# Substitutions in a nanobody against a Pseudomonas tetratricopeptide repeat protein

The target was a tetratricopeptide repeat protein from Pseudomonas: MACYPVDADIAAYNDLGFYFAEGGEQHLWAMQIYEKLLDLAPGRIPLQLNVADSLWALGQHDDAKSHYAIYRDAMLTKAPANRIPDRVQLRLK

The starting nanobody, numbered sequentially along its chain, was: DVQLVESGGGSVQAGGSLRLSCAASGRTFSIDIMAWFRQAPGKEREFVVAIFWSTGETSYADSVKGRFTISVDNAKDTVYLQMNSLKPEDTAVYYCAALLDDRPLGRLSGYWGLGTQVTVSS

Every structure, gain, loss and unchanged result described here was computed rather than measured.

Mutant 1. The binder received asparagine in place of Asp32, tyrosine in place of Ile51, tryptophan in place of Asp101 and isoleucine in place of Arg107. Both aspartates had formed salt bridges with target Lys36, and Asp32 also hydrogen-bonded to target Tyr13; the other two residues were peripheral. Predicted affinity was far lower than at the start. No reliable complex emerged, but removing both acidic partners of Lys36 may have contributed.

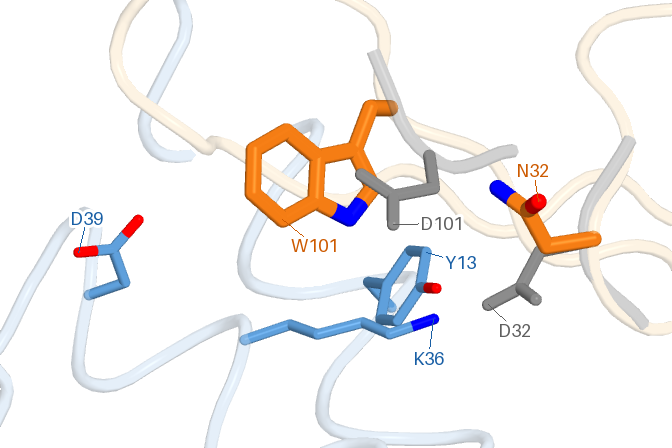
Asparagine at 32 and tryptophan at 101 near target Tyr13, Lys36 and Asp39, with old side chains gray, new ones orange and target residues blue. Only one of the repeated predictions is pictured each time, with dashes for its possible hydrogen bonds; some don't hold up in repeat predictions, and the text doesn't count them.

Mutant 2. CDR3 took tryptophan in place of Asp101, asparagine in place of Arg107, tyrosine in place of Leu108 and phenylalanine in place of Gly110. Leu108 had nestled among target Tyr13, Lys36, Leu37 and Leu40, Asp101 had paired with Lys36, and the others had grazed target Asp9. By the model, this mutant was far less likely to bind. Its placement was uncertain; three new aromatic side chains may have crowded the loop.

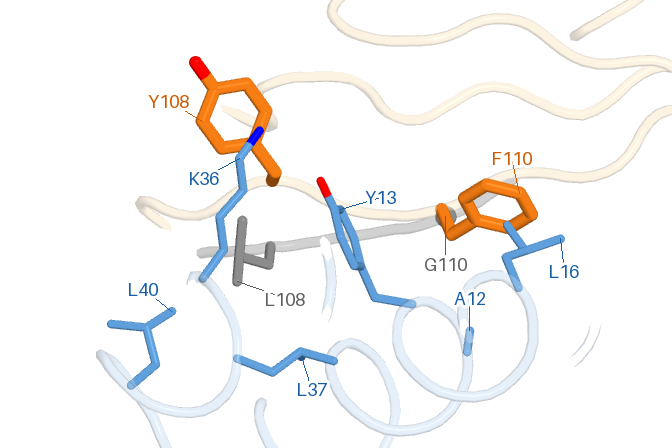
Tyrosine at 108 and phenylalanine at 110 near target Ala12, Tyr13, Leu37 and Leu40.

Mutant 3. The substitutions were isoleucine in place of Phe52, valine in place of Leu100, and phenylalanine in place of both Gly106 and Ser109. Phe52, in CDR2, had rested against target Trp29 and Gln32, while the three CDR3 residues made only glancing contact. The result was inferior by the score. Without a dependable structure, no single substitution could be blamed.

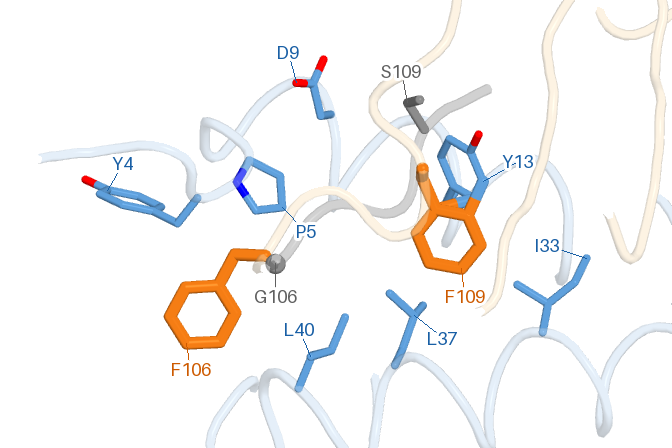
Phenylalanines at 106 and 109 near target Asp9, Tyr13 and Leu40.

Mutant 4. Tryptophan in place of Asp32 altered the CDR1 residue that engaged target Tyr13 and Lys36. Predicted affinity fell steeply, and the model settled on no clear arrangement. In this setting, the large ring apparently could not make up for a lost hydrogen bond and salt bridge.

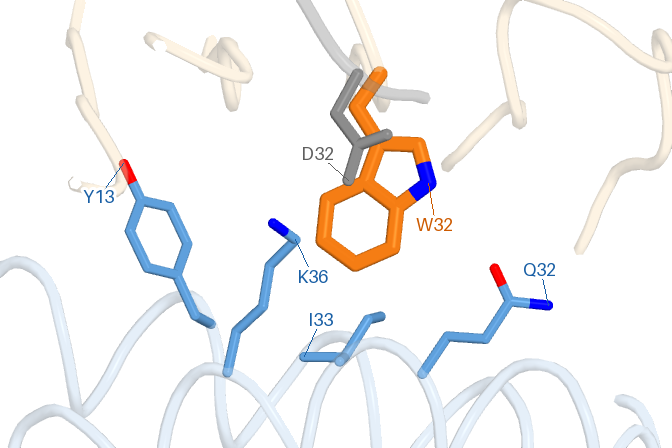
Tryptophan at 32 near target Tyr13, Gln32, Ile33 and Lys36.

Mutant 5. Methionine in place of Leu100 changed a CDR3 residue that only brushed target Tyr13. The mutant was about level with the starting design by the score and was not kept. Methionine made the same faint contact, suggesting that either hydrophobic chain would serve.

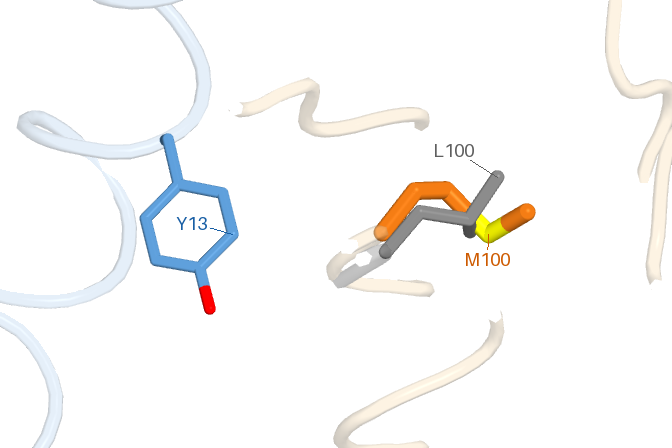
Methionine at 100 beside target Tyr13.

Mutant 6. CDR1 received phenylalanine in place of Ile33, which had lain against the target's own Ile33. The model judged binding far less likely. It offered no trustworthy complex, though a rigid ring may have been too large for the space that isoleucine filled.

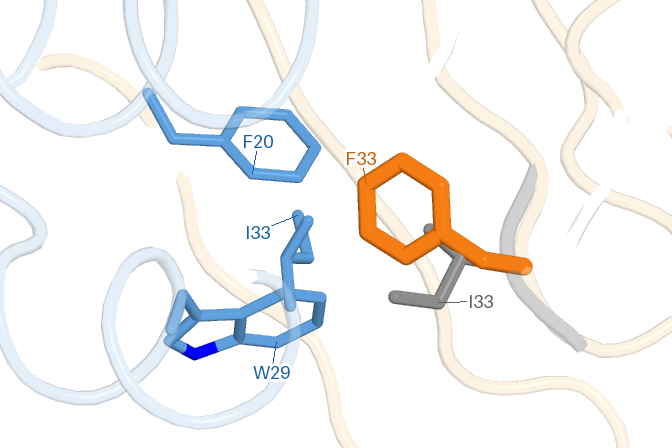
Phenylalanine at binder position 33 near target Phe20, Trp29 and Ile33.

Mutant 7. Asparagine in place of Leu99 altered a CDR3 contact with target Tyr13 and Leu16. The mutant proved far inferior by the score. Its contacts could not be assigned, but a polar amide would probably be poorly repaid for shedding water against this hydrophobic surface.

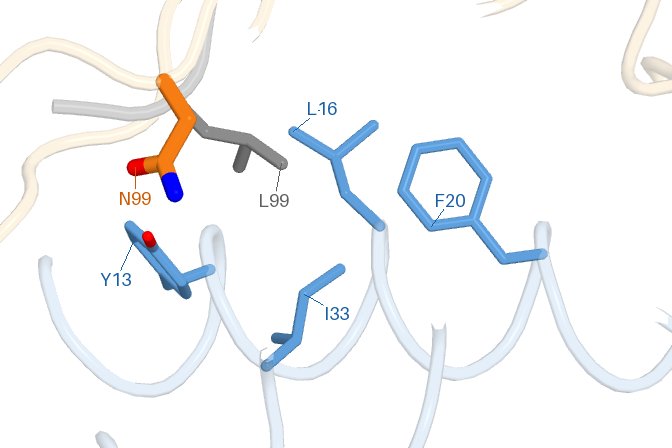
Asparagine at 99 near target Tyr13, Leu16, Phe20 and Ile33.

Mutant 8. CDR2 took glutamate in place of Ser59, which had hydrogen-bonded to target Gln26 and leaned on target Trp29. Predicted affinity was essentially unchanged, and the starting design remained the current lead. Glutamate preserved both interactions and also reached target Phe20, an extra contact that brought no evident benefit.

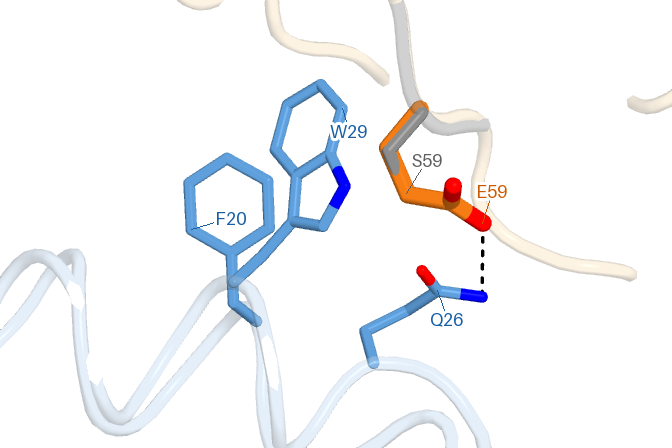
Glutamate at 59 near target Phe20, Gln26 and Trp29.

Mutant 9. Serine in place of Gly110 added a side chain where CDR3 had skimmed target Asp9 and Ala12. This mutant was more likely to bind, by the model, and became the current lead. Serine hydrogen-bonded to Asp9 through both backbone and side chain. The binder also shifted, bringing its Ser59 and Lys65 into hydrogen bonds with the target backbone at Tyr19 and Gly23, respectively. The gain could have come from the local bonds, the repositioning or both.

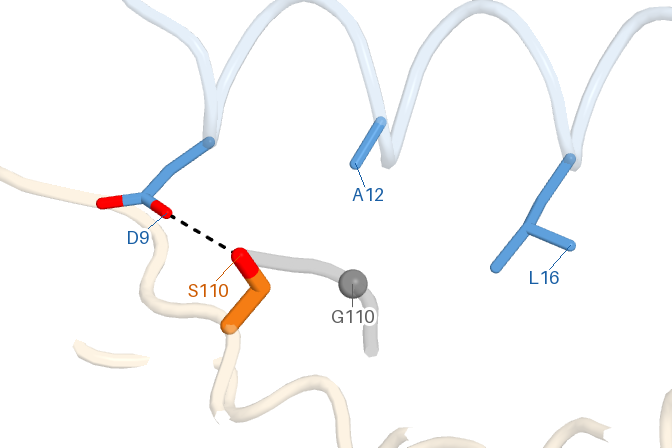
Serine at 110 near target Asp9, Ala12 and Leu16.

Mutant 10. The current lead received tryptophan in place of Phe52, valine in place of Thr58, isoleucine in place of Leu99 and tyrosine in place of Ser110. Phe52 had contacted target Phe20, Trp29 and Ile33, and Leu99 had covered target Ala12, Tyr13 and Leu16. Ser110 had bonded to target Asp9, while Thr58 was marginal. Predicted affinity was much lower. No firm placement was found; added bulk at 52 or 110 was one possible cause.

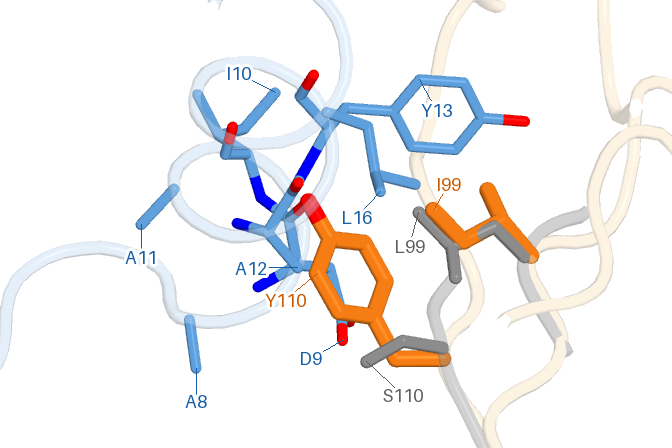
Tyrosine at 110 and isoleucine at 99 near target Asp9, Ala12, Tyr13 and Leu16.

Mutant 11. Tyrosine in place of Phe52 added a hydroxyl to the ring lying against target Phe20, Trp29 and Ile33. Superior by the score, this mutant became the current lead, carrying Ser110 with it. Tyrosine stayed against Trp29 and hydrogen-bonded to target Gln32, plausibly satisfying a polar group at the edge of the hydrophobic patch. The binder moved again: its Phe37 gained contact with target Leu16 and Phe20, while its Asp32 lost the bond to target Tyr13.

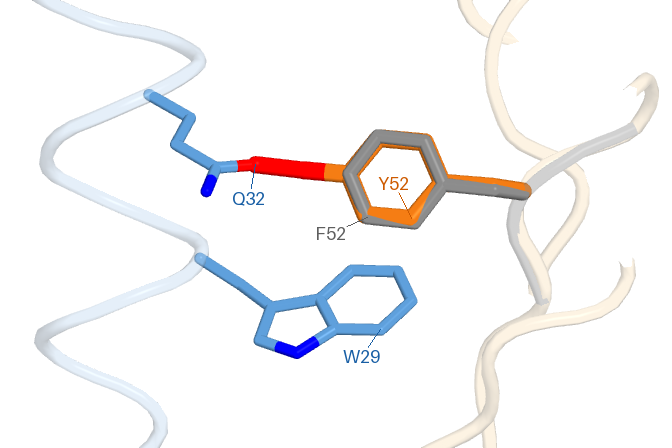
Tyrosine at 52 near target Trp29 and Gln32.

Mutant 12. Glycine in place of Leu100 removed the side chain from a residue whose backbone now hydrogen-bonded to target Tyr13. Binding became far less likely, by the model. That bond disappeared, as did the contact between the two Ile33 residues, although new contacts formed elsewhere. Glycine probably made the loop too flexible to hold its backbone in position.

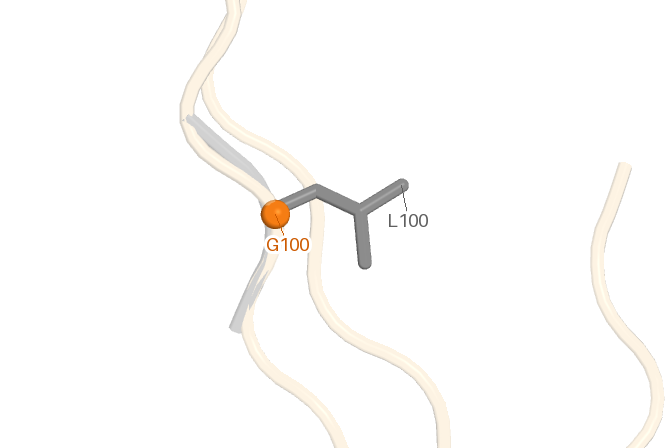
Glycine in place of Leu100, with no target residue near enough to be drawn.

Mutant 13. This mutant combined aspartate in place of Phe29, tyrosine in place of Leu99, lysine in place of Leu105 and alanine in place of Ser110. Leu99 had pressed against target Tyr13, Leu16 and Ile33. Ser110 by now only grazed the target, and the other two had no lasting contact. Predicted affinity was lower. Tyrosine reached target Ala12 but lost Ile33, and the binder shifted, drawing its Phe37 away from target Leu16 and Phe20. Disturbed central packing was a plausible cause, though no substitution was tested alone.

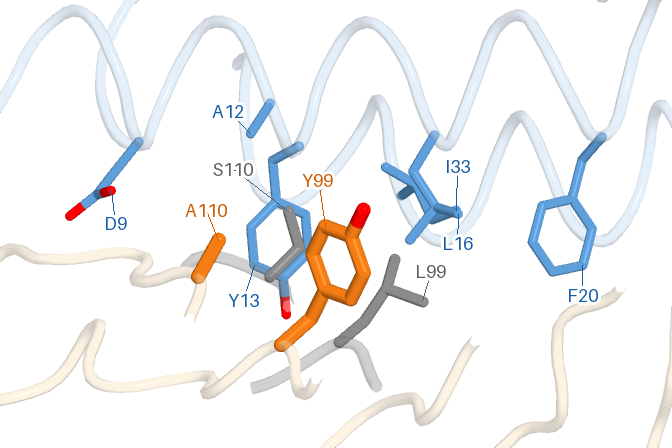
Tyrosine at 99 and alanine at 110 near target Asp9, Ala12, Tyr13 and Leu16.

Mutant 14. The binder took tryptophan in place of Asp32, lysine in place of Tyr52, leucine in place of Thr58 and phenylalanine in place of Leu100. Asp32 had paired with target Lys36, and Tyr52 had engaged target Trp29 and Gln32. Thr58 had brushed Trp29, and the Leu100 backbone had bonded to target Tyr13. Predicted affinity was higher, and all four substitutions passed into the current lead. Trp32 spread across target Tyr13, Gln32, Ile33 and Lys36, while the other three reproduced their predecessors' contacts. Binder Arg45, Phe47 and Glu57 gained interactions with target Tyr19, Gly23 and Trp29, respectively. Broader packing may have outweighed the lost salt bridge, but tryptophan alone had fared badly in mutant 4, so any benefit from it apparently depended on the accompanying or earlier substitutions.

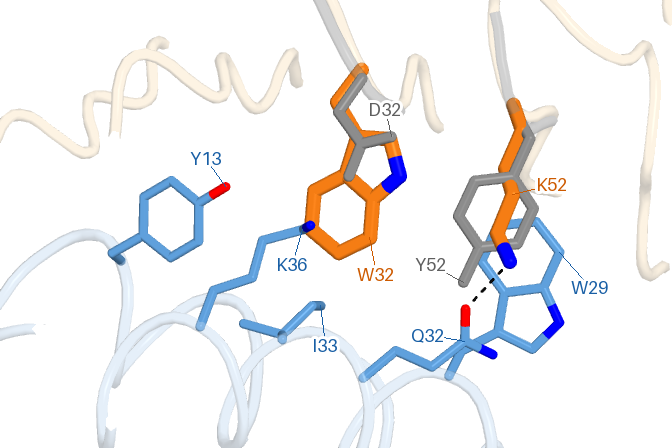
Tryptophan at 32 and lysine at 52 near target Tyr13, Trp29, Gln32 and Lys36.

Mutant 15. The substitutions were aspartate in place of Trp32, leucine in place of Lys52, serine in place of Thr55 and alanine in place of Ser110. Trp32 had covered the patch around target Tyr13 and Lys36, and Lys52 had engaged target Trp29 and Gln32; the others made little or no contact. By the score, the mutant was inferior. Aspartate regained its polar bonds to Tyr13 and Lys36, and alanine sat against target Ala12, Tyr13 and Leu16. However, leucine could not hydrogen-bond to Gln32, and binder Phe100 lost its backbone bond to Tyr13. These losses and the missing tryptophan ring may together explain the decline.

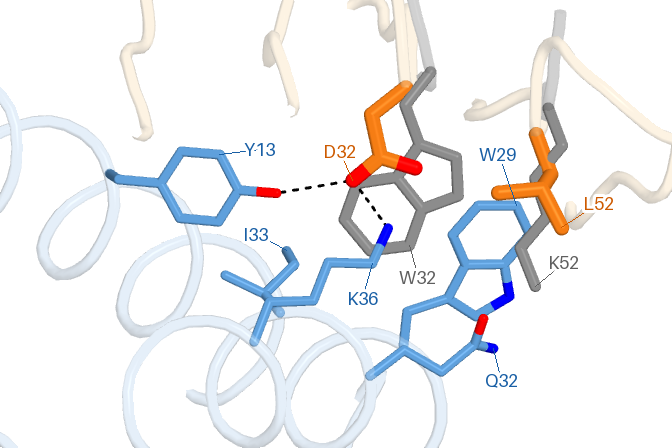
Aspartate at 32 and leucine at 52 near target Tyr13, Trp29, Gln32 and Lys36.

Mutant 16. Valine in place of Trp32 put a small branched side chain where the ring had met target Tyr13, Gln32, Ile33 and Lys36. The model found this mutant far less likely to bind and could not place it reliably. Valine presumably offered neither the reach of tryptophan nor the charge of aspartate.

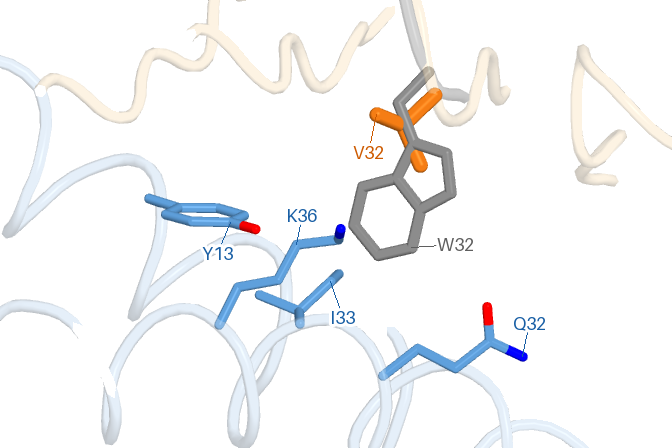
Valine at 32 near target Tyr13, Gln32, Ile33 and Lys36.

The best design overall was mutant 14, which differed from the start at Trp32, Lys52, Leu58, Phe100 and Ser110. Its predicted affinity was far higher than that of the starting nanobody, and its interface was modelled with confidence.

Its sequence was: DVQLVESGGGSVQAGGSLRLSCAASGRTFSIWIMAWFRQAPGKEREFVVAIKWSTGELSYADSVKGRFTISVDNAKDTVYLQMNSLKPEDTAVYYCAALFDDRPLGRLSSYWGLGTQVTVSS

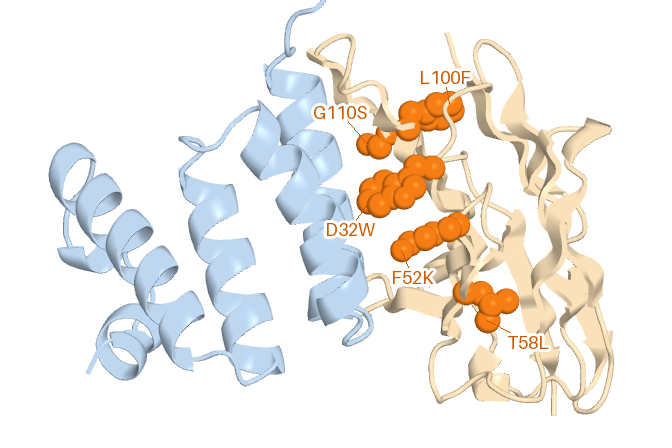
The final complex, with the target pale blue, the binder pale orange and the substituted side chains as orange spheres.

The predictions favored a binder that covered the target's hydrophobic helical face. Aliphatic Ile33, Leu99 and Leu108 between them met target Tyr13, Leu16, Trp29, Leu37 and Leu40, while the framework aromatics Phe37, Phe47 and Trp112 covered the region around target Tyr19 and Phe20. Polar pairs bordered this core, joining binder Ser59, Asp101, Arg103 and Arg107 to target Gln26, Lys36, Asp39 and Asp9, respectively.

Binder position 52 did best with a side chain able both to lie on target Trp29 and to hydrogen-bond to Gln32, as tyrosine and lysine did. Position 100 suited a sizeable hydrophobic residue, with its backbone bonded to target Tyr13, and position 110 favored serine over glycine. Position 32 accepted aspartate or, with suitable neighbors, tryptophan. The predictions argued against valine at 32, phenylalanine at 33, asparagine at 99 and glycine at 100, and, less decisively, against adding several aromatic residues to CDR3 at once.